# Mutating a nanobody against an archaeal SWIM-type domain protein

A methionine sits in a loop just past a helix bearing three consecutive phenylalanines, offering a flexible, oily side chain to any approaching binder. It belongs to our target, a SWIM-type domain-containing protein from Archaea.

Target sequence: MNTDLSRMEKENPELFQEAYEAVKAKRVKKYVFKPGDRVRWVVVGKTRDYLVLPEAGYCSCEDFFFRVMSHEKPLCYHLLAVKIAQMTEMYTVIEETMDWHEKLMNEWVFYERA

Starting nanobody: EVQLVESGGGLVQPGGSLTLSCAASGFTGGGDIIAWYRQAPGKKRELVAYIVSDEIARYMKSVKGRFTISRDNAKNSVYLQMNSLRAEDTAVYYCAALNDRNRKFYWGQGTLVTVSS

Here is the predicted structure of the unmutated complex.
């Protein structure tokens, strides 16, 4: 059905399957922080959540840091999942106040728990 | 065409400080991820630190707390402030940029850092 989805699947078939399963499971969240409507894309994981900046091609996961940045793979499945979710509009919107932005960013990027 | 030029390398005593600079040009809307790598003699090139969109910086464990990566958009430059330098920090340091549009890494020529008494 979706020509762009077919291209993404052809380019990285196993990664695409993993990413598409995450999207179908509603693990992609769009955080909108008020006031100012700052957007943060997040993929919910088993033990923690991951920040994704799709325009930068970035993810906060260890796979990105150790394998993508070392040229072992082209991208992590979280980044692909956000791209798929944006194209299909299959994501949950979560509104938060800017009071929580710094704490959530620390949790998403650095895996720190209170 | 993407070009990266490193500078600021040199000889420094243990415990000393250096600032490395990476001048970047030729990005067409990209260059959101810029990283420093290093390669010591006889070792593999390793990721030291990266910065994303001026906002997110991450570091390898052995340099966290001693090194700081930063970006100056007005000068189109990325910096690596290296403090509390140790002999094991001796390496050629490379600036690299990930172009998300084509998923290619672009590399500078490298700058030598020597930490020695």
């Amino acid at each position: 059905m979706n020509t762009d989805l077919s291209r993404m699947e052809k380019e990285n078939p196993e990664l695409f399957q993993e990413a598409y399963e995450a999207v179908k499971a509603k693990r992609v969240k769009k955080y909108v922080f008020k006031p100012g409507d700052r957007v943060r894309w997040v993929v919910v994981g088993k033990t923690r959540d991951y920040l994704v900046l799709p325009e930068a091609g970035y993810c906060s996961c260890e796979d990105f840091f150790f394998r993508v940045m070392s040229h072992e793979k082209p991208l992590c499945y979280h980044l692909l999942a956000v791209k798929i979710a944006q194209m299909t509009e299959m994501y949950t919107v979560i509104e938060e106040t800017m009071d929580w932005h710094e704490k959530l960013m620390n949790e998403w990027v650095f895996y720190e728990r209170a | 065409e993407v070009q990266l030029v490193e500078s600021g390398g040199g000889l420094v005593q243990p415990g000393g400080s250096l600032t490395l600079s990476c001048a970047a040009s030729g990005f067409t809307g990209g260059g959101d991820i810029i990283a420093w790598y290093r390669q010591a003699p006889g070792k593999k090139r390793e990721l030291v630190a990266y910065i994303v969109s001026d906002e997110i910086a991450r570091y390898m464990k052995s340099v966290k707390g001693r090194f700081t990566i930063s970006r100056d958009n007005a000068k189109n430059s990325v910096y690596l402030q290296m403090n509390s330098l140790r002999a094991e920090d001796t390496a050629v340091y490379y600036c690299a940029a990930l172009n998300d549009r084509n998923r290619k890494f672009y590399w500078g020529q490298g700058t030598l850092v020597t930490v020695s008494s």

All structures and effects here come from computation, with none measured by experiment. Residues are numbered sequentially along each chain, without an antibody numbering scheme.

At the start, the nanobody's Ile33, Leu47, Tyr50 and Phe105 all touch that methionine, the target's Met69. Each variant is built on the baseline, meaning the best design so far.

Variant 1. With Tyr50 to Phe and Ala57 to Ile in CDR2, plus Phe105 to Ile in CDR3, predicted binding improves. Without its hydroxyl, position 50 loses a hydrogen bond to target Tyr58, and its packing moves from Met69 to Tyr111. Ile57 gains a backbone hydrogen bond with target Ala114, and Ile105 gains one with target His71. The pose shifts toward closer contact with the target's C-terminal tail, which may explain the gain. No single mutation can take credit, and all three enter the baseline.

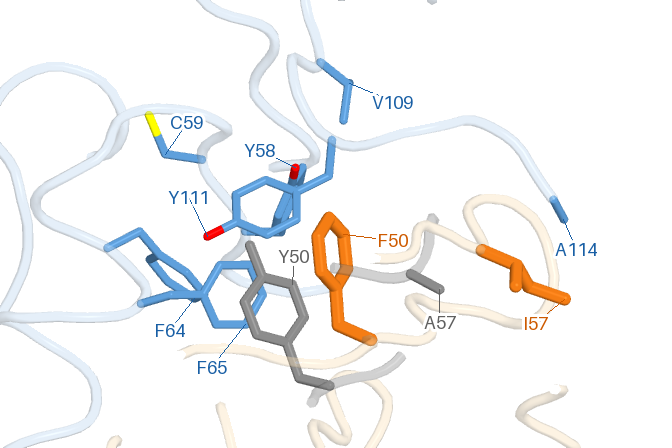
Tyr50 to Phe and Ala57 to Ile, with old side chains gray, new ones orange, and target residues including Tyr58, Phe65 and Ala114 blue. These views use one predicted model apiece and draw its polar contacts as dashes; the text follows the consensus of the predictions, so the two can differ.

Variant 2. Carrying Arg58 to Asn in CDR2, with Ala97 to Leu and Arg103 to Met in CDR3, the nanobody is predicted to associate far less readily. In the baseline, Arg58 lies along the target's tail and hydrogen-bonds to its Tyr111 backbone, while Arg103 bonds to the backbone of target Gly57. Losing either could matter, but no reliable pose emerges.

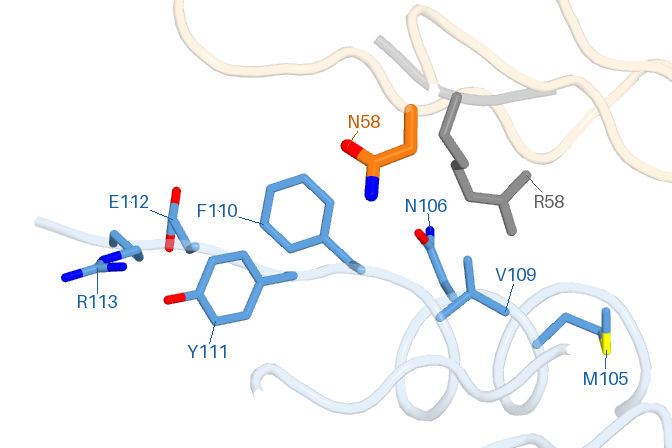
Arg58 to Asn beside target Val109, Tyr111 and Arg113.

Variant 3. The binder with Asp32 to Glu in CDR1, Phe50 to Leu, and Leu98 to Trp in CDR3 is expected to bind far less avidly. Its placement is uncertain. Leu50 gives up a ring nestled among target Tyr58, Phe65 and Tyr111, and Trp98 may be too bulky beside target Phe64 and Met69.

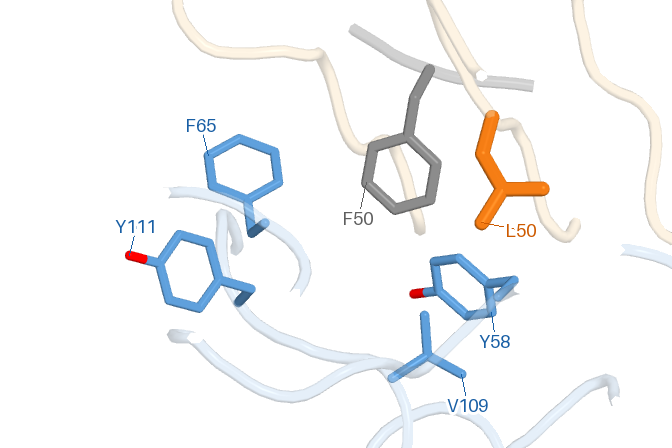
Phe50 to Leu among target Tyr58, Phe65 and Tyr111.

Variant 4. In the modelled complex, the Arg58 to Asp variant binds far less favorably. It finds no dependable pose. Aspartate probably cannot span the tail as arginine does, and it brings negative charge near target Glu112.

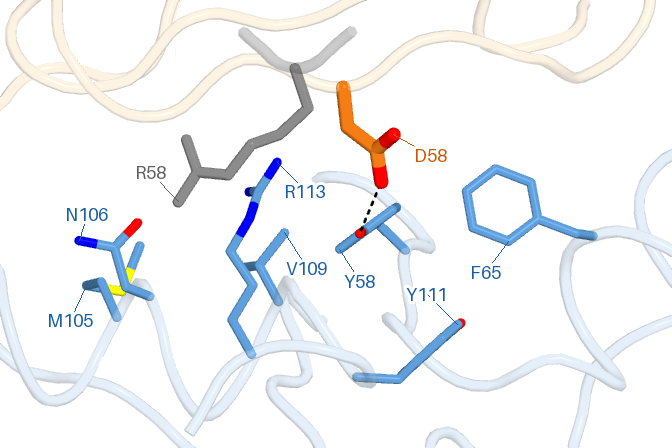
Arg58 to Asp near target Val109, Tyr111 and Arg113.

Variant 5. Arg58 to Ile, placed in the baseline, shifts predicted binding sharply for the worse. The nanobody docks differently, with Ile58 against target Tyr58, Val109 and Phe110, and the side-chain hydrogen bond to Tyr111 is gone. Hydrophobic contact alone seems a poor substitute for arginine's reach and polar tip.

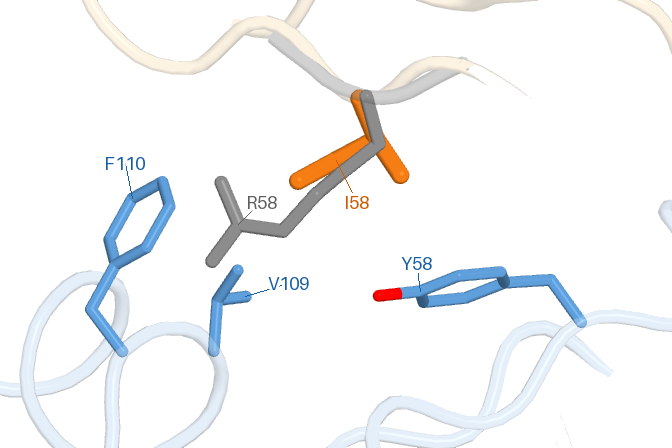
Arg58 to Ile by target Tyr58, Val109 and Phe110, with the old binder overlaid on the new pose.

Variant 6. With Phe50 to Gln, Arg58 to Lys and Ile105 to Ala, computed binding suffers badly. No clear pose forms. Lysine keeps the charge, but Gln50 puts a polar group among aromatic rings, and Ala105 offers less surface to target Met69 and His71. Any of the three could be responsible.

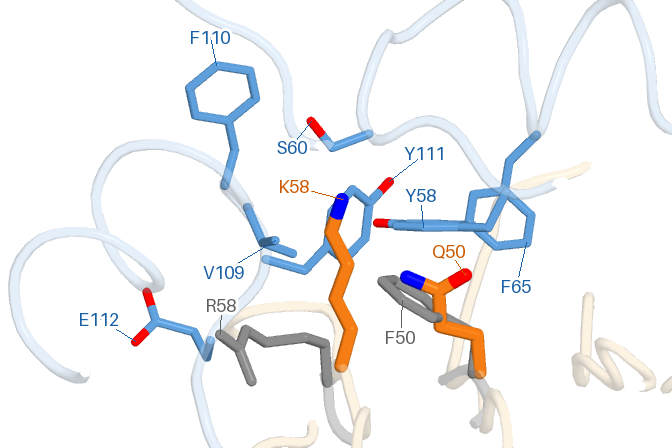
Arg58 to Lys and Phe50 to Gln near target Phe65, Tyr111 and Glu112.

Variant 7. Combining Val52 to Leu and Ile56 to Tyr in CDR2 with Arg103 to Tyr gives a nanobody predicted to associate much less readily. Val52 and Ile56 both rest on target Tyr58, so larger replacements may crowd it, though there is no trustworthy pose to check.

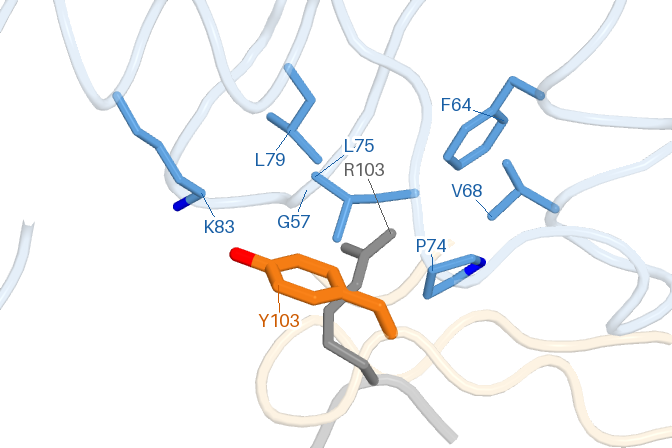
Arg103 to Tyr near target Gly57, Phe64 and Pro74.

Variant 8. The binder with Tyr59 to Pro in CDR2, Arg103 to Lys and Ile105 to Phe is expected to bind much less avidly. The baseline's Tyr59 pairs backbone to backbone with target Glu112. Proline, which lacks an amide hydrogen and constrains the chain, may disrupt that pairing, but the new geometry is unresolved.

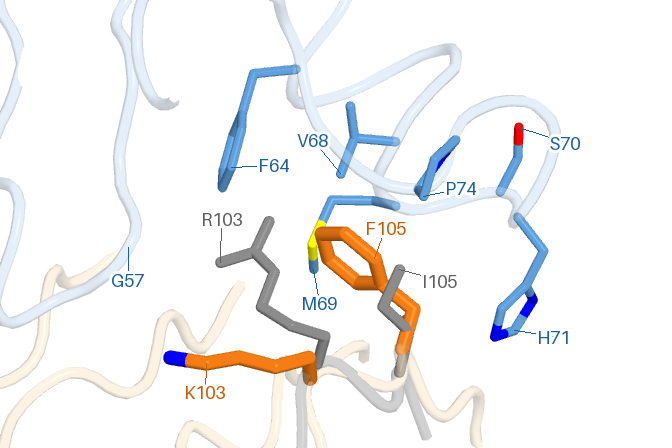
Ile105 to Phe and Arg103 to Lys near target Gly57, Met69 and His71.

Variant 9. As modelled, the Val52 to Thr variant binds far less favorably. It has no settled pose. Threonine is about valine's size but swaps a methyl for a hydroxyl, suggesting that the contact with target Tyr58 needs to stay nonpolar.

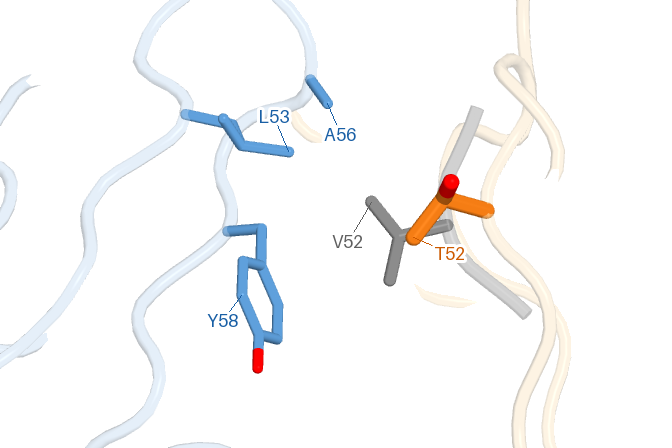
Val52 to Thr beside target Leu53, Ala56 and Tyr58.

Variant 10. Ile33 to Gly in CDR1, Phe50 to His and Arg103 to Lys together weaken predicted binding greatly. Glycine removes the side chain covering target Tyr58, Phe64 and Phe65, and histidine brings polarity to the same patch. Thinner hydrophobic packing may be why no convincing complex appears.

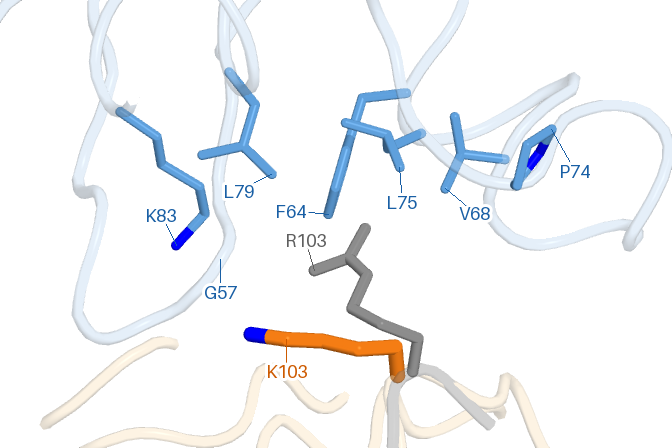
Arg103 to Lys near target Gly57, Phe64 and Pro74.

Variant 11. With Tyr59 to Arg, predicted binding suffers severely. Arginine could in principle keep the backbone bond to target Glu112, so the trouble may be lost ring packing on target Ala114 or repulsion from target Arg113. The pose is too uncertain to tell.

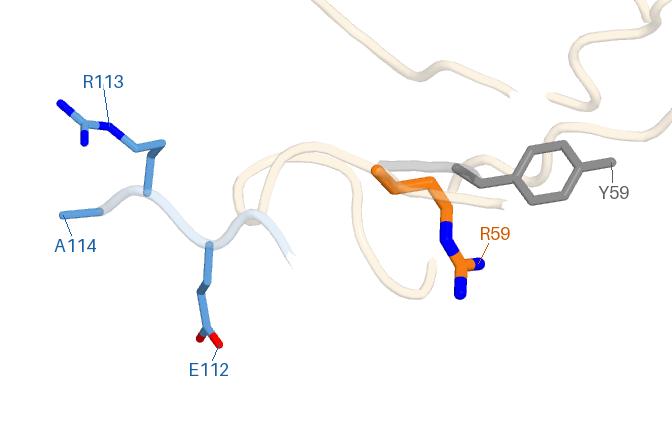
Tyr59 to Arg beside target Glu112, Arg113 and Ala114.

Variant 12. The Leu98 to Ala variant is predicted to associate more readily than the baseline. Alanine keeps contact with target Met69 but lets go of Phe64. Elsewhere, binder Glu55 gains a salt bridge to target Arg38, Trp107 reaches target Met69, and Phe50 trades target Tyr58 for Val109. Binder Ile56 leaves target Leu53 and Tyr58. The smaller side chain may let the surfaces settle together better, and Ala98 joins the baseline.

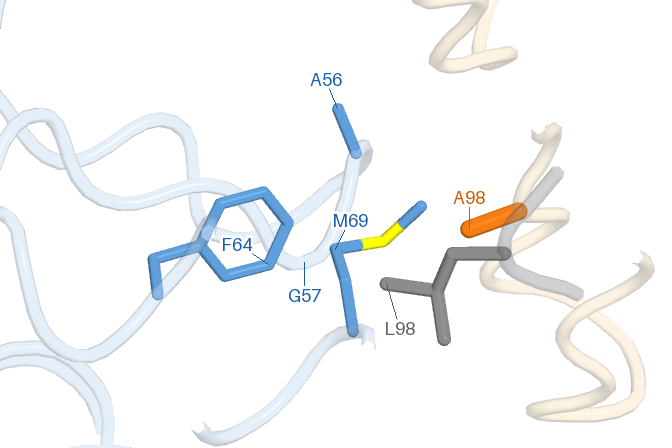
Leu98 to Ala beside target Phe64 and Met69.

Variant 13. The binder with Gly31 to Trp in CDR1, Val52 to Met, and Asp100 to Tyr in CDR3 is expected to bind far less avidly. All three add bulk facing the target's stretch from Ala56 to Tyr58. Crowding is plausible, although the variant cannot be placed reliably.

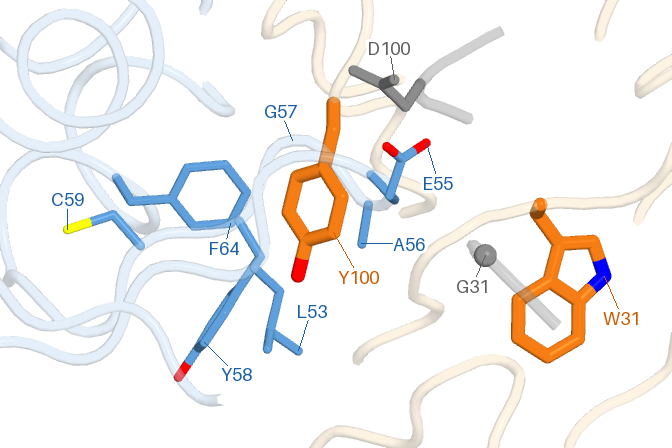
Asp100 to Tyr and Gly31 to Trp near target Ala56, Gly57 and Tyr58.

Variant 14. In the computed complex, Asp100 to Ile makes binding far less favorable. Asp100 lies against target Ala56 and Gly57, where a branched, oily residue may fit poorly or reshape CDR3. No firm pose is available to distinguish these ideas.

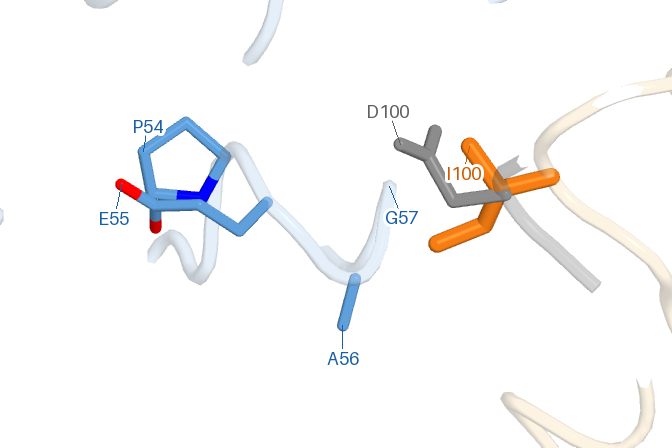
Asp100 to Ile beside target Ala56 and Gly57.

Variant 15. Arg58 to Asp, now placed in the Ala98 baseline, weakens predicted binding sharply. In a shifted pose, Asp58 touches target Phe65 and forms a salt bridge with Arg113. Arginine's hydrogen bonds to target Asn106 and Tyr111 disappear, as does framework Leu47's packing against target Phe66 and Tyr111. The new charge pair apparently cannot repay those losses.

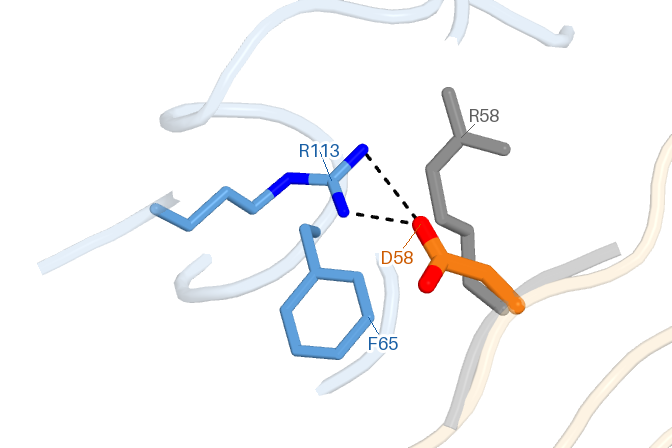
Arg58 to Asp by target Phe65 and Arg113, with the old binder overlaid on the new pose.

Variant 16. With Val52 to Lys, Asp100 to Ile and Ile105 to Phe, modelled binding suffers greatly. No credible pose results. Ile100 is already costly alone, and a charge at the nonpolar contact with target Tyr58 may add to the damage.

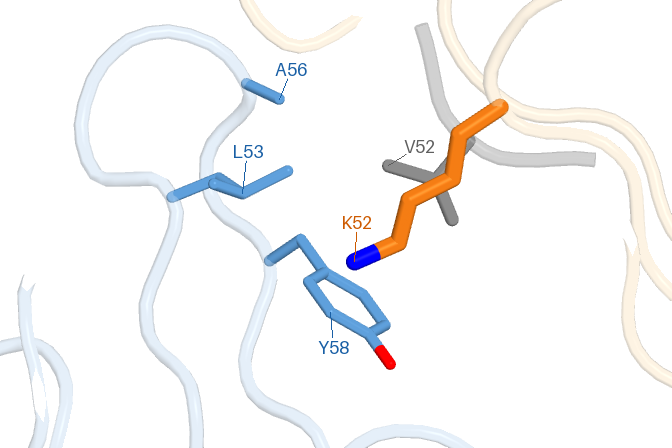
Val52 to Lys beside target Leu53, Ala56 and Tyr58.

Variant 17. Carrying Ala35 to Met in CDR1, Asp100 to Thr and Ile105 to Leu, the nanobody is predicted to associate far less readily. Met35 reaches target Met69, but Thr100 loses target Gly57 and Leu105 loses target His71. The pose also moves, breaking contacts of binder Ile33, Tyr37 and Leu47 with the target's phenylalanine helix, which probably outweighs the new packing.

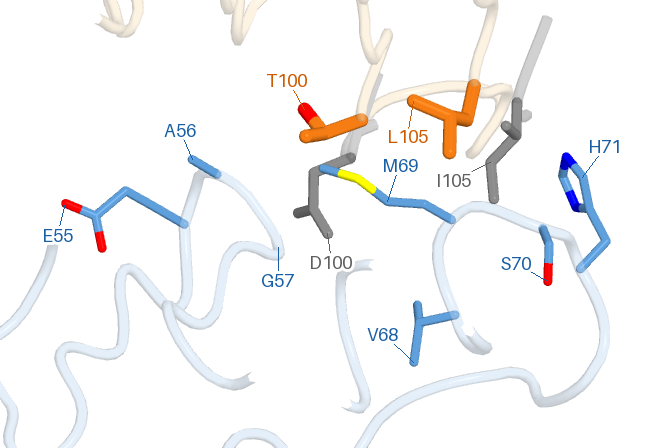
Asp100 to Thr and Ile105 to Leu near target Ala56, Met69 and His71.

Variant 18. The binder with Arg103 to Asn is expected to bind much less avidly. Its pose is undetermined. Arg103 has no persistent target contact in this baseline, so the contacts do not explain the result.

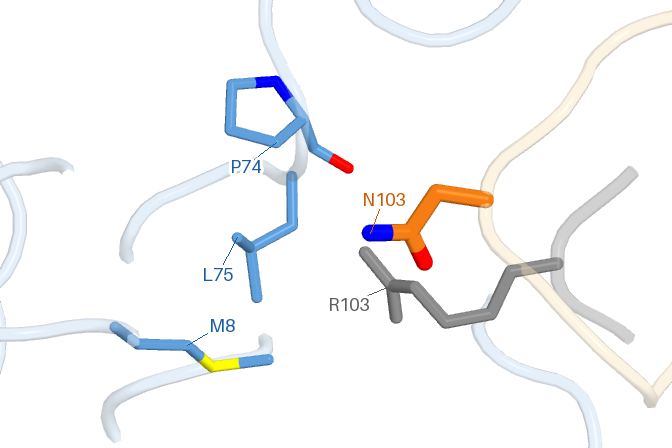
Arg103 to Asn with target Met8, Pro74 and Leu75.

Variant 19. With Arg101 to Asp in CDR3, the modelled nanobody binds far less favorably. Neither side chain steadily touches the target, yet the pose shifts. Binder Leu47 leaves target Phe66 and Tyr111, and Tyr37 moves its hydrogen bond from the backbone of target Phe65 to that of Met69. The charge reversal seems to act indirectly.

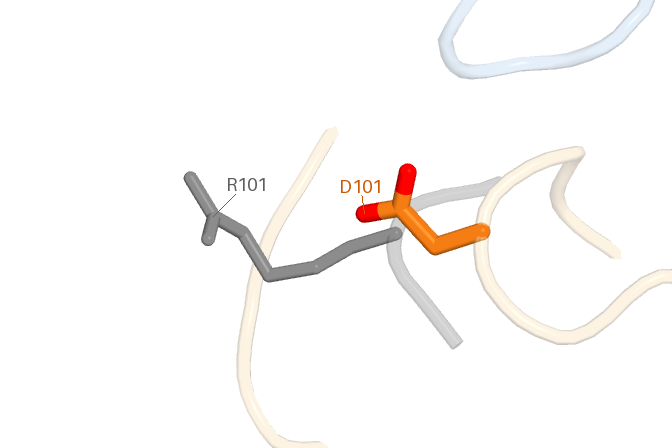
Arg101 to Asp, with the old binder overlaid on the new pose and no target residue close enough to draw.

The best design overall is variant 12, which carries Tyr50 to Phe, Ala57 to Ile, Leu98 to Ala and Phe105 to Ile. Its predicted binding is far better than the starting nanobody's, with moderate confidence in the interface.

Final nanobody: EVQLVESGGGLVQPGGSLTLSCAASGFTGGGDIIAWYRQAPGKKRELVAFIVSDEIIRYMKSVKGRFTISRDNAKNSVYLQMNSLRAEDTAVYYCAAANDRNRKIYWGQGTLVTVSS

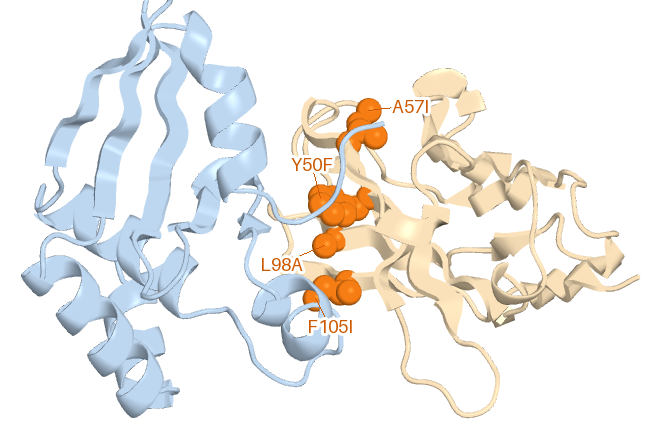
The final complex, with the target pale blue, the binder pale orange and the mutated side chains as orange spheres.

For this target, the predictions favor hydrophobic cover over its Tyr58, its phenylalanine helix and its Met69. The binder supplies this with Ile33, Tyr37, Leu47, Phe50, Ile105 and Trp107, along with a compact, nonpolar Val52 and a small Ala98. They also favor a grip on the target's tail, through a long, hydrogen-bonding Arg58 and an aromatic Tyr59. At the edges, the binder's acidic Glu55 pairs with target Arg38 and Arg40, while Asp100 rests on target Ala56 and Gly57.

On the binder, the predictions argue against aspartate or isoleucine at 58, polarity at 52, arginine at 59, and bulky hydrophobic residues at 98 or 100. They also favor keeping Arg101 and Arg103, even though neither holds a steady contact with the target.